# Tuning a minibinder against a bacterial P-II family nitrogen regulatory protein

Target, a bacterial nitrogen regulatory protein of the P-II family: MKFSVLVAIVSEELEDKAIDIARKEGAGGVTILHGTGIGLKEKKIFFGLTYEGRESILLFVLEKKLALKVLKALNRELDLEKEEHGIAFTIPIEHLGGINKEELSKFQEEIEEEI

Starting binder: GSSTAAIVRALGLDSDEPIIAKAKAGGQDVTVVLRFDVRPDDDDDEELVHLRIEIYAEDGEFLRSFNAEFRIRR

In silico complex, binder last:
Amino acid sequence: MKFSVLVAIVSEELEDKAIDIARKEGAGGVTILHGTGIGLKEKKIFFGLTYEGRESILLFVLEKKLALKVLKALNRELDLEKEEHGIAFTIPIEHLGGINKEELSKFQEEIEEEI
Amino acid sequence: GSSTAAIVRALGLDSDEPIIAKAKAGGQDVTVVLRFDVRPDDDDDEELVHLRIEIYAEDGEFLRSFNAEFRIRR
């Protein structure tokens, strides 16, 4: 069984909708991180003139096929590919340096046993 | 929480190499560069994690970054 981390970064106003879309497709838990975005599509100016915006970084650990299904739903429902509302992508866990199948099994057990 | 810690460890807690992904956003293909910078907080229990995500256009132009900071348990 192969797992991926699905990452979705959206403005905070879209956080709840993104989570709802993912849950409707079968995603279980989500980790929510709050951060700031810097350097929108406007050209950044040397010496750090930047636009800062509040963003939600959503992390889902999902079986690979489910991760792709959720990714497609997010792109479609939030129109991410055409609009500048956010970005979503997946990272295969088994292709990250130093991680093997034993570590992935422990990771899955930790997630399933979290209360 | 502990699910956050598990994700960071799965993505390479002890690696300095960035994670590279591809995506589409705003009508263009982009390259996503993701880095975790992990520092010990004290000897007892926690590490401080800085997450940086950088988005680049296909021609290499920097478009945007996202930053978050959080703690995980060892």
């Amino acid at each position: 069984m192969k797992f991926s981390v699905l990452v979705a970064i959206v403005s905070e106003e879209l956080e709840d909708k993104a989570i709802d879309i993912a849950r409707k497709e079968g995603a279980g838990g989500v980790t929510i991180l709050h951060g700031t975005g810097i350097g929108l599509k406007e050209k950044k100016i040397f010496f750090g003139l930047t636009y800062e915006g509040r963003e939600s970084i959503l992390l889902f650990v999902l079986e690979k096929k489910l991760a792709l299904k959720v990714l497609k739903a997010l792109n479609r429902e939030l129109d991410l590919e055409k609009e500048e509302h956010g970005i979503a992508f997946t990272i295969p866990i088994e292709h990250l340096g130093g991680i093997n199948k034993e570590e992935l099994s422990k990771f899955q057990e930790e997630i399933e046993e979290e209360i | 929480g502990s699910s956050t810690a598990a994700i960071v460890r799965a993505l390479g807690l002890d690696s300095d190499e960035p994670i590279i992904a591809k995506a589409k956003a705003g009508g263009q293909d982009v390259t996503v560069v993701l880095r975790f910078d992990v520092r010990p907080d004290d000897d007892d229990d926690e590490e401080l994690v800085h997450l940086r995500i950088e988005i680049y256009a296909e021609d290499g132009e920097f478009l945007r970054s996202f930053n978050a900071e959080f703690r995980i348990r060892r």

Nothing here was measured experimentally; all structures and binding effects are computational predictions.

## S65→A + F66→K

Once S65→A + F66→K was introduced, binding was expected to fall far below that of the starting design. Both positions lay on the binder's fourth strand, and A65 kept the backbone hydrogen bond to target I38. K66 still touched target I9, G37 and E55, and added a salt bridge to E55. That charge pair may have been poor compensation for losing an aromatic ring beside greasy I9, although the two mutations were not separated.

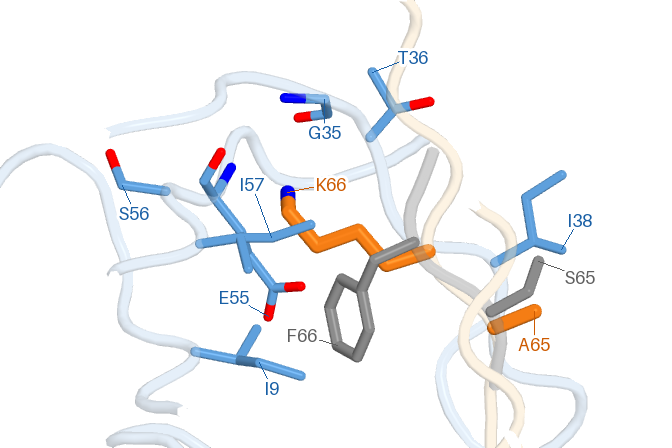
Close-up of F66→K and S65→A near target I9, I38 and E55, with old side chains gray, new ones orange and target residues blue. Throughout, dashed lines are the polar contacts of just the one model drawn; the text follows the consensus of the predictions, so the two can differ.

## N67→F

With N67→F, the modelled complex stayed about as strong as before. This fourth-strand position hydrogen-bonded to target T36 through its backbone, which either residue could do. The new ring also leaned against target I38, to no clear benefit, and the starting design remained the current lead.

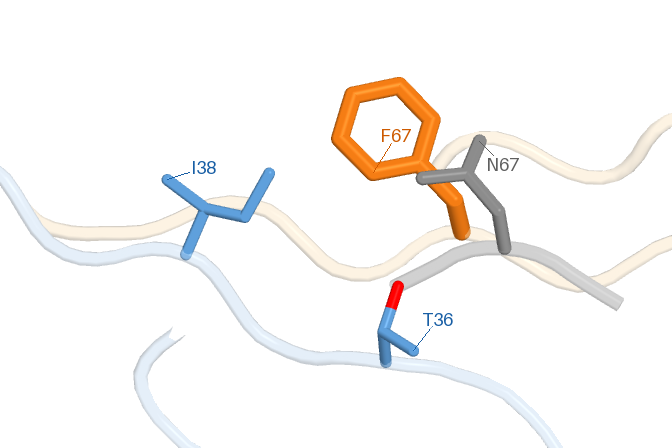
N67→F shown with target T36 and I38.

## K22→R + V30→M + F70→V

For this binder, K22→R + V30→M + F70→V was predicted to hinder binding. Positions 22 and 30, on the first and second strands, only grazed target F89 and I87, respectively, before and after. On the fourth strand, V70 still met target L33, but with less nonpolar surface than phenylalanine offered. That shrinkage was one plausible cause, and the set was dropped.

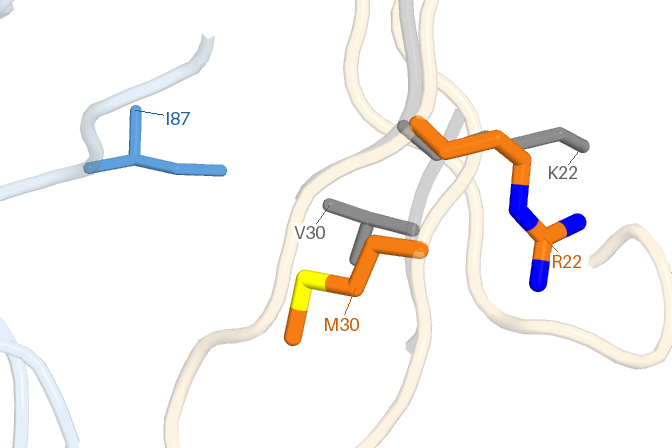
V30→M and K22→R shown with target I87.

## S65→L + N67→F

All told, the S65→L + N67→F variant was predicted to bind more strongly, and it became the current lead. The backbone hydrogen bonds to target I38 and T36 persisted, and no new contact explained the gain. Since N67→F alone had been neutral, the benefit probably came from L65 or from the pairing.

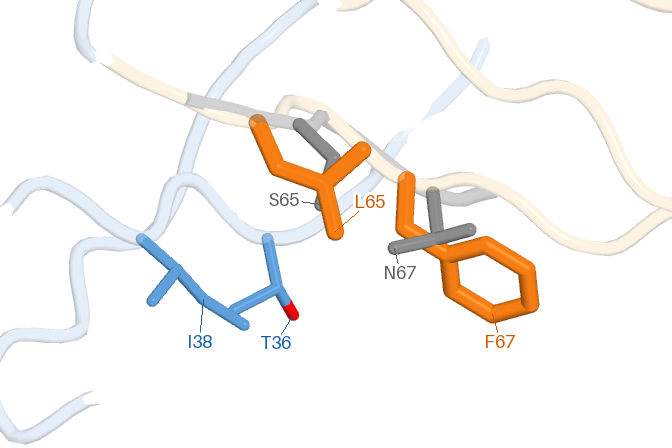
S65→L and N67→F shown with target T36 and I38.

## P40→D + I72→R

P40→D + I72→R on the binder sent predicted binding down relative to the current lead. Neither position, on the second and fourth strands, had a lasting contact with the target in either form. The contacts did not explain the loss, though the new charges may have unsettled the binder itself. Both mutations were discarded.

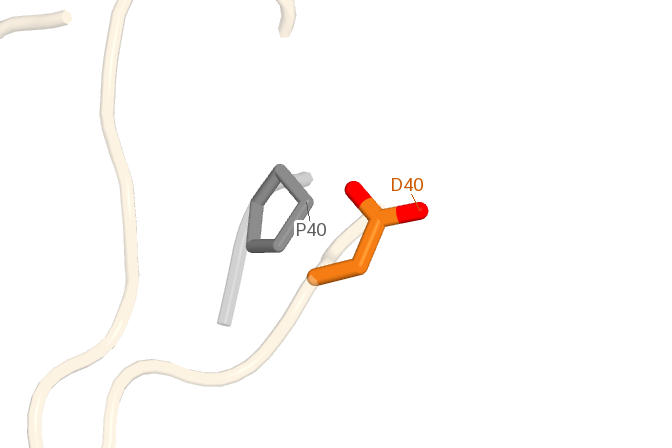
Close-up of P40→D, with the old binder laid onto the new pose and no target residue near enough to draw.

## F62→N + L65→F

With F62→N + L65→F, predicted binding weakened, so the current lead stood. F65 kept its backbone bond and added side-chain contacts with target I38 and L40. In the loop before the fourth strand, N62 still touched target L40, but a polar amide is a poorer partner for leucine than phenylalanine is. Binder G26 also lost its backbone bond to target E83. Either could have outweighed the added packing.

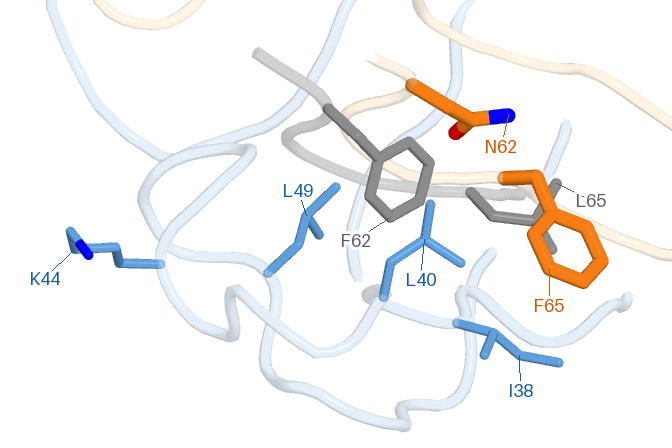
L65→F and F62→N shown with target I38, L40, K44 and L49.

## A21→K

Once A21→K was in place, binding was expected to stay level with the current lead. This first-strand position still rested against target F89, and the lysine added a hydrogen bond to the backbone of target T90. Meanwhile, binder I55 lost contact with target I87. The site apparently had room for a long side chain but little reward for one, and alanine was retained.

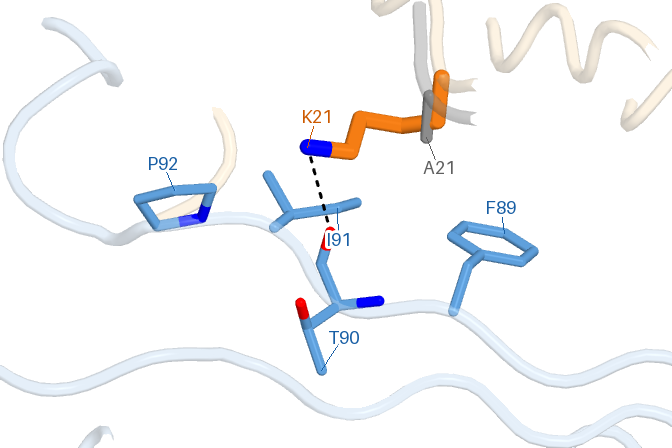
A21→K shown with target F89, T90, I91 and P92.

## G26→A + F70→K

Owing to G26→A + F70→K, the modelled complex weakened, and the pair was set aside. G26, in the loop after the first strand, had formed backbone hydrogen bonds with target E81 and E83; alanine lost these and merely pressed against E83. Glycine can adopt backbone angles that alanine finds costly, which may have mattered here. K70 gained a hydrogen bond to the backbone of target I32, but also brought a charge near hydrophobic target L33.

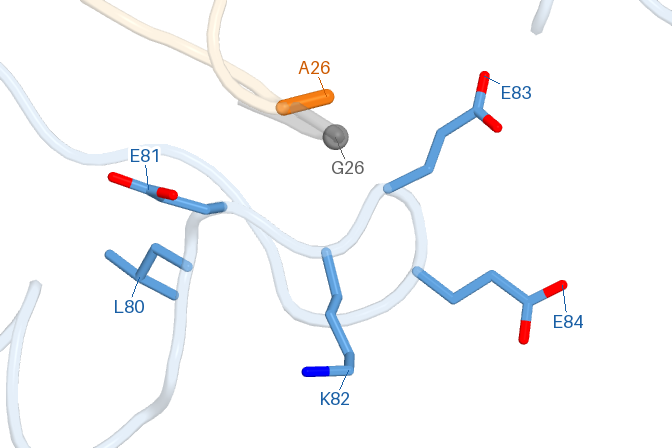
G26→A shown with the target stretch from L80 to E84.

## I55→N + F62→L + F66→Y

For this binder, I55→N + F62→L + F66→Y was predicted to help binding, and all three were carried forward. N55, on the third strand, largely withdrew from target I87, while binder V30 picked up that contact. L62 remained a nonpolar partner for target L40, and Y66 kept a ring against target I9, G37 and E55. Tyrosine's hydroxyl might suit a site bordered by glutamate, but no single mutation could be credited.

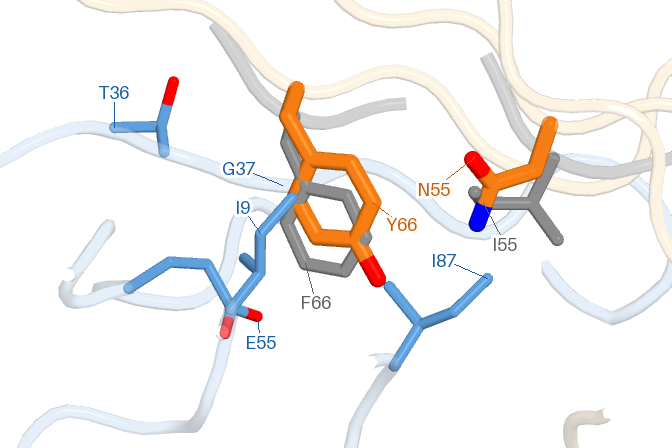
F66→Y and I55→N shown with target I9, T36, G37, E55 and I87.

## I19→T

All told, the I19→T variant was predicted to bind more tightly, and it took over as the current lead. Threonine, which like isoleucine is branched and suits strands, kept this first-strand position against target I91. In the binder's helix, L11 gained contact with target L59, while S3 lost its hydrogen bonds to target T31 and E114. The smaller side chain may have let the helix settle more snugly.

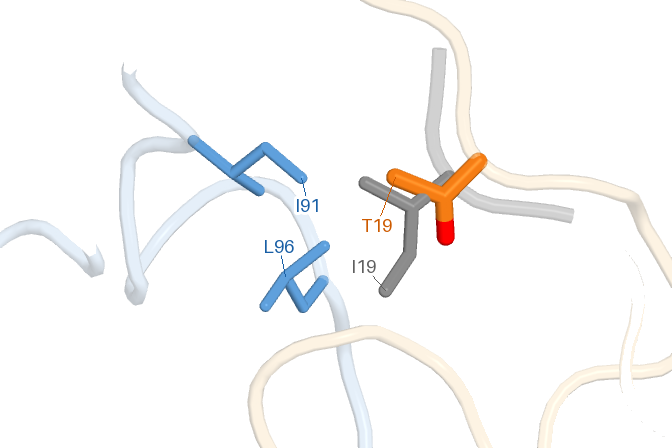
I19→T shown with target I91 and L96.

## V32→P + L65→S + Y66→F

V32→P + L65→S + Y66→F on the binder drove predicted binding far below the current lead, which was kept. The mutated positions retained their target partners, including F89 for position 32, although binder L11 lost target L59. Proline lacks a backbone NH and could have disrupted the second strand. However, the other two mutations undid parts of earlier gains, so the blame could have been shared.

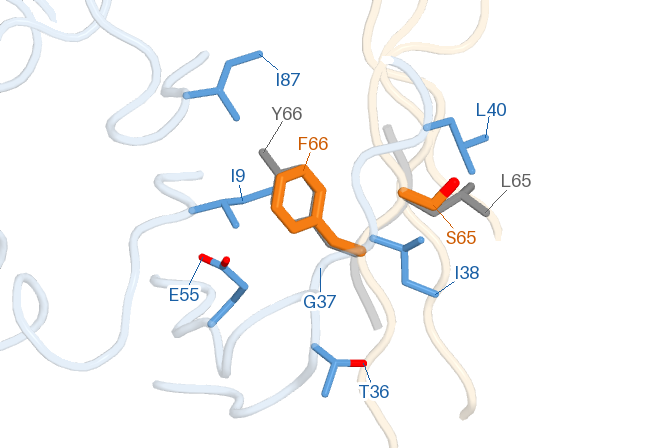
Y66→F and L65→S shown with target residues including I9, I38, L40 and E55.

## L63→I + L65→F

With L63→I + L65→F, predicted binding held steady, and the current lead was unchanged. These fourth-strand positions kept their backbone bonds to target L40 and I38, and F65 again laid its ring against both residues. Its tolerance here hinted that F62→N had been the more costly half of the earlier F62→N + L65→F pair.

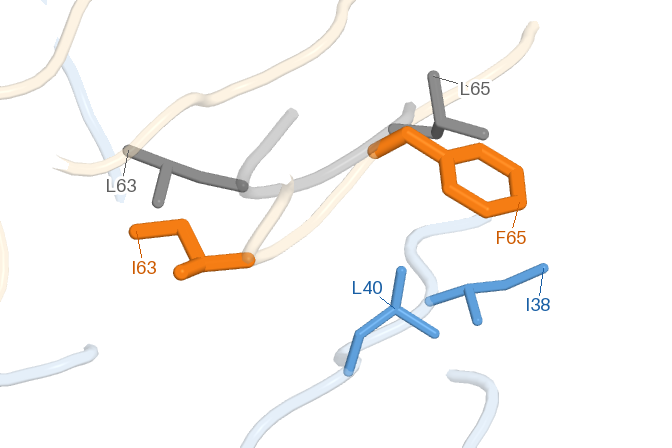
L65→F and L63→I shown with target I38 and L40.

## L11→V + F70→M

Once L11→V + F70→M was made, binding was expected to drop sharply, and the variant went no further. From the helix, L11 had reached into a hydrophobic patch formed by target V5, L59 and I91. The shorter valine missed L59, and neighboring binder A10 lost target I93. M70 still touched target L33, though without an aromatic ring, so both mutations may have contributed.

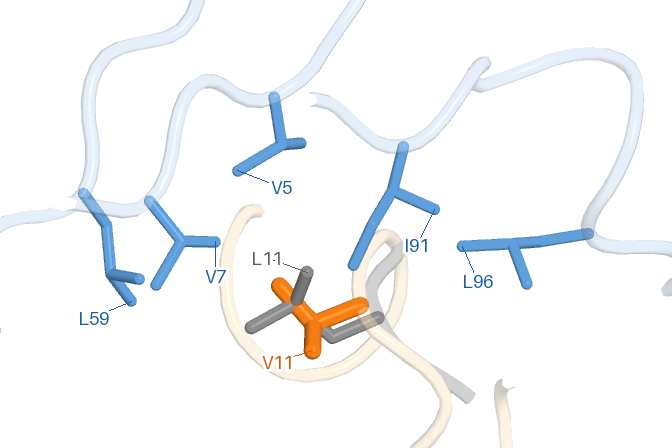
L11→V shown with target V5, V7, L59, I91 and L96.

## L11→R

Owing to L11→R, the modelled complex became far weaker, so leucine stayed. Arginine gave up target V5, L59 and I91 and lay against target L96 instead. Burying a charge among nonpolar side chains is expensive, which probably kept it out of the patch. A new salt bridge between binder R64 and target E84 did not make up the loss.

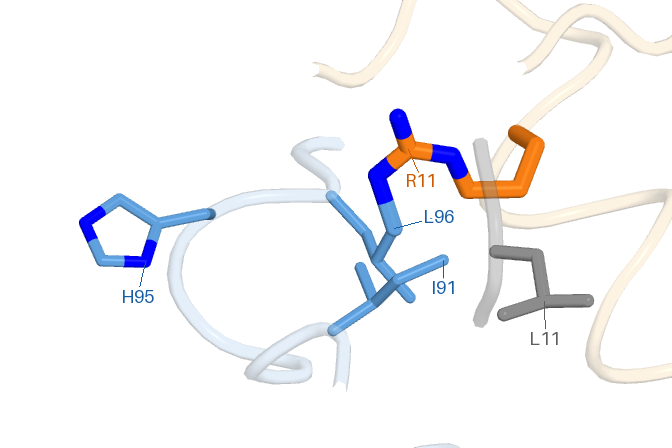
L11→R shown with target I91, H95 and L96, with the old binder laid onto the new pose.

## S3→F + K24→R + L62→A

For this binder, S3→F + K24→R + L62→A was predicted to hinder binding, and it was not adopted. In the helix, F3 reached target V61, I111 and E114, where serine had made only glancing contacts. On the first strand, R24 kept the contact with target E81. But A62 scarcely reached target L40, and binder A10 and L11 lost target I93 and I91, respectively. The bulky F3 may have displaced the helix, or the trimmed loop residue may have been at fault.

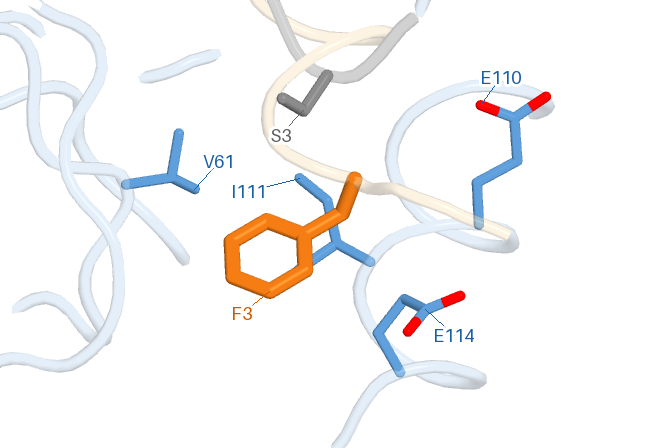
S3→F shown with target V61, E110, I111 and E114, with the old binder laid onto the new pose.

## L62→I + L63→M

All told, the L62→I + L63→M variant was predicted to bind no differently, leaving the current lead in place. I62 still nestled against target L40, and M63 kept the backbone bond to it. Binder G26 lost its bond to target L80 without evident cost. Similar-sized nonpolar residues seemed interchangeable here.

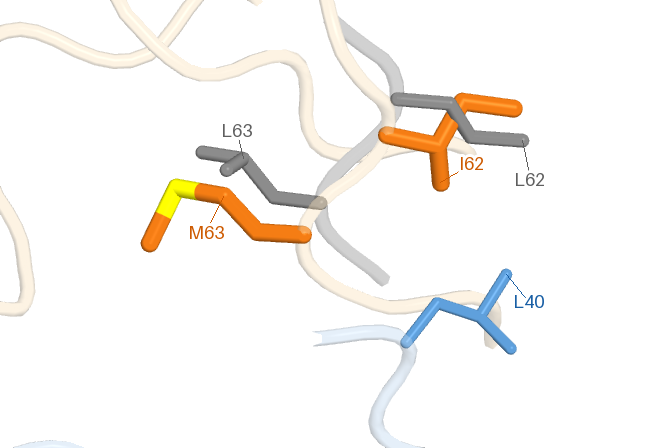
L63→M and L62→I shown with target L40.

## L11→A

L11→A on the binder left predicted binding far below the current lead. Alanine lost target V5, L59 and I91 and only brushed target L96. With no new charge involved, this suggested that simply leaving the patch unfilled was costly, consistent with the valine and arginine variants.

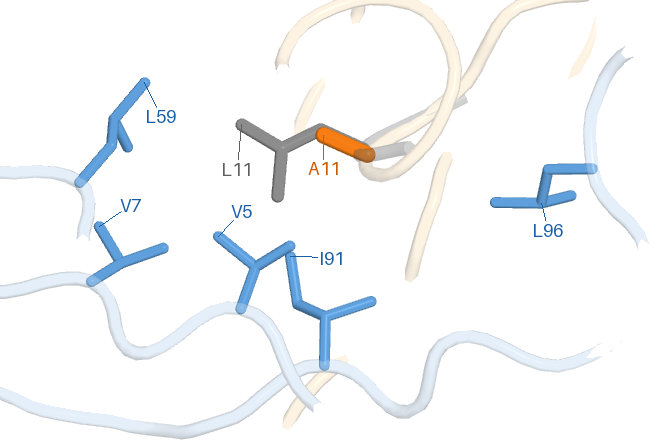
L11→A shown with target V5, V7, L59, I91 and L96.

## The final design and what the target wants

The best design overall was the one reached with I19→T, carrying I19→T + I55→N + F62→L + S65→L + F66→Y + N67→F. It was predicted to bind far better than the starting design, with a confidently modelled interface.

Final binder: GSSTAAIVRALGLDSDEPTIAKAKAGGQDVTVVLRFDVRPDDDDDEELVHLRIENYAEDGELLRLYFAEFRIRR

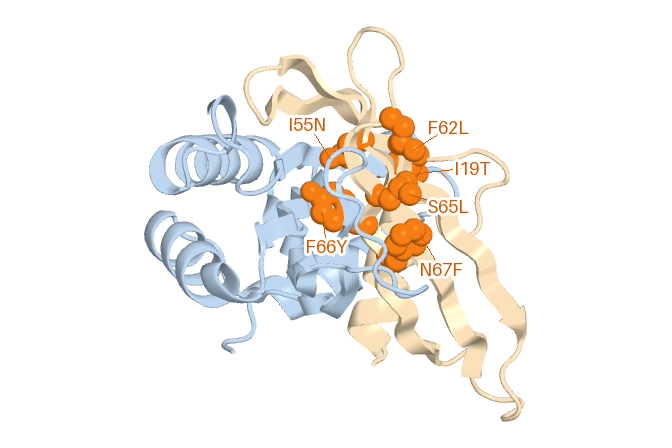
The whole final complex, with the target pale blue, the binder pale orange and side chains that differ from the start as orange spheres.

The predictions favored a binder that combined hydrophobic packing with backbone pairing. The clearest preference was for leucine at binder position 11, filling the patch of target V5, L59 and I91, with binder I7 and A10 extending the helix contact. The binder's sheet covered target I87, F89 and I91 with small or nonpolar side chains, and threonine beat isoleucine at position 19.

Binder positions 63, 65 and 67 paired through their backbones with target L40, I38 and T36, and tolerated some side-chain variety. Around them, the favored designs had a sizable nonpolar residue at 62 for target L40, leucine at 65, an aromatic ring at 66 for target I9, and phenylalanine at 70 for target L33. G26 held the loop against target E81 and E83. These preferences came from combined mutations and were less certain.

Above all, the predictions argued against shrinking or charging binder position 11. More tentatively, they disfavored proline at 32, lysine at 66, replacing G26 or F70, and small or polar residues at 62. An extra hydrogen bond or salt bridge was not enough to improve predicted binding.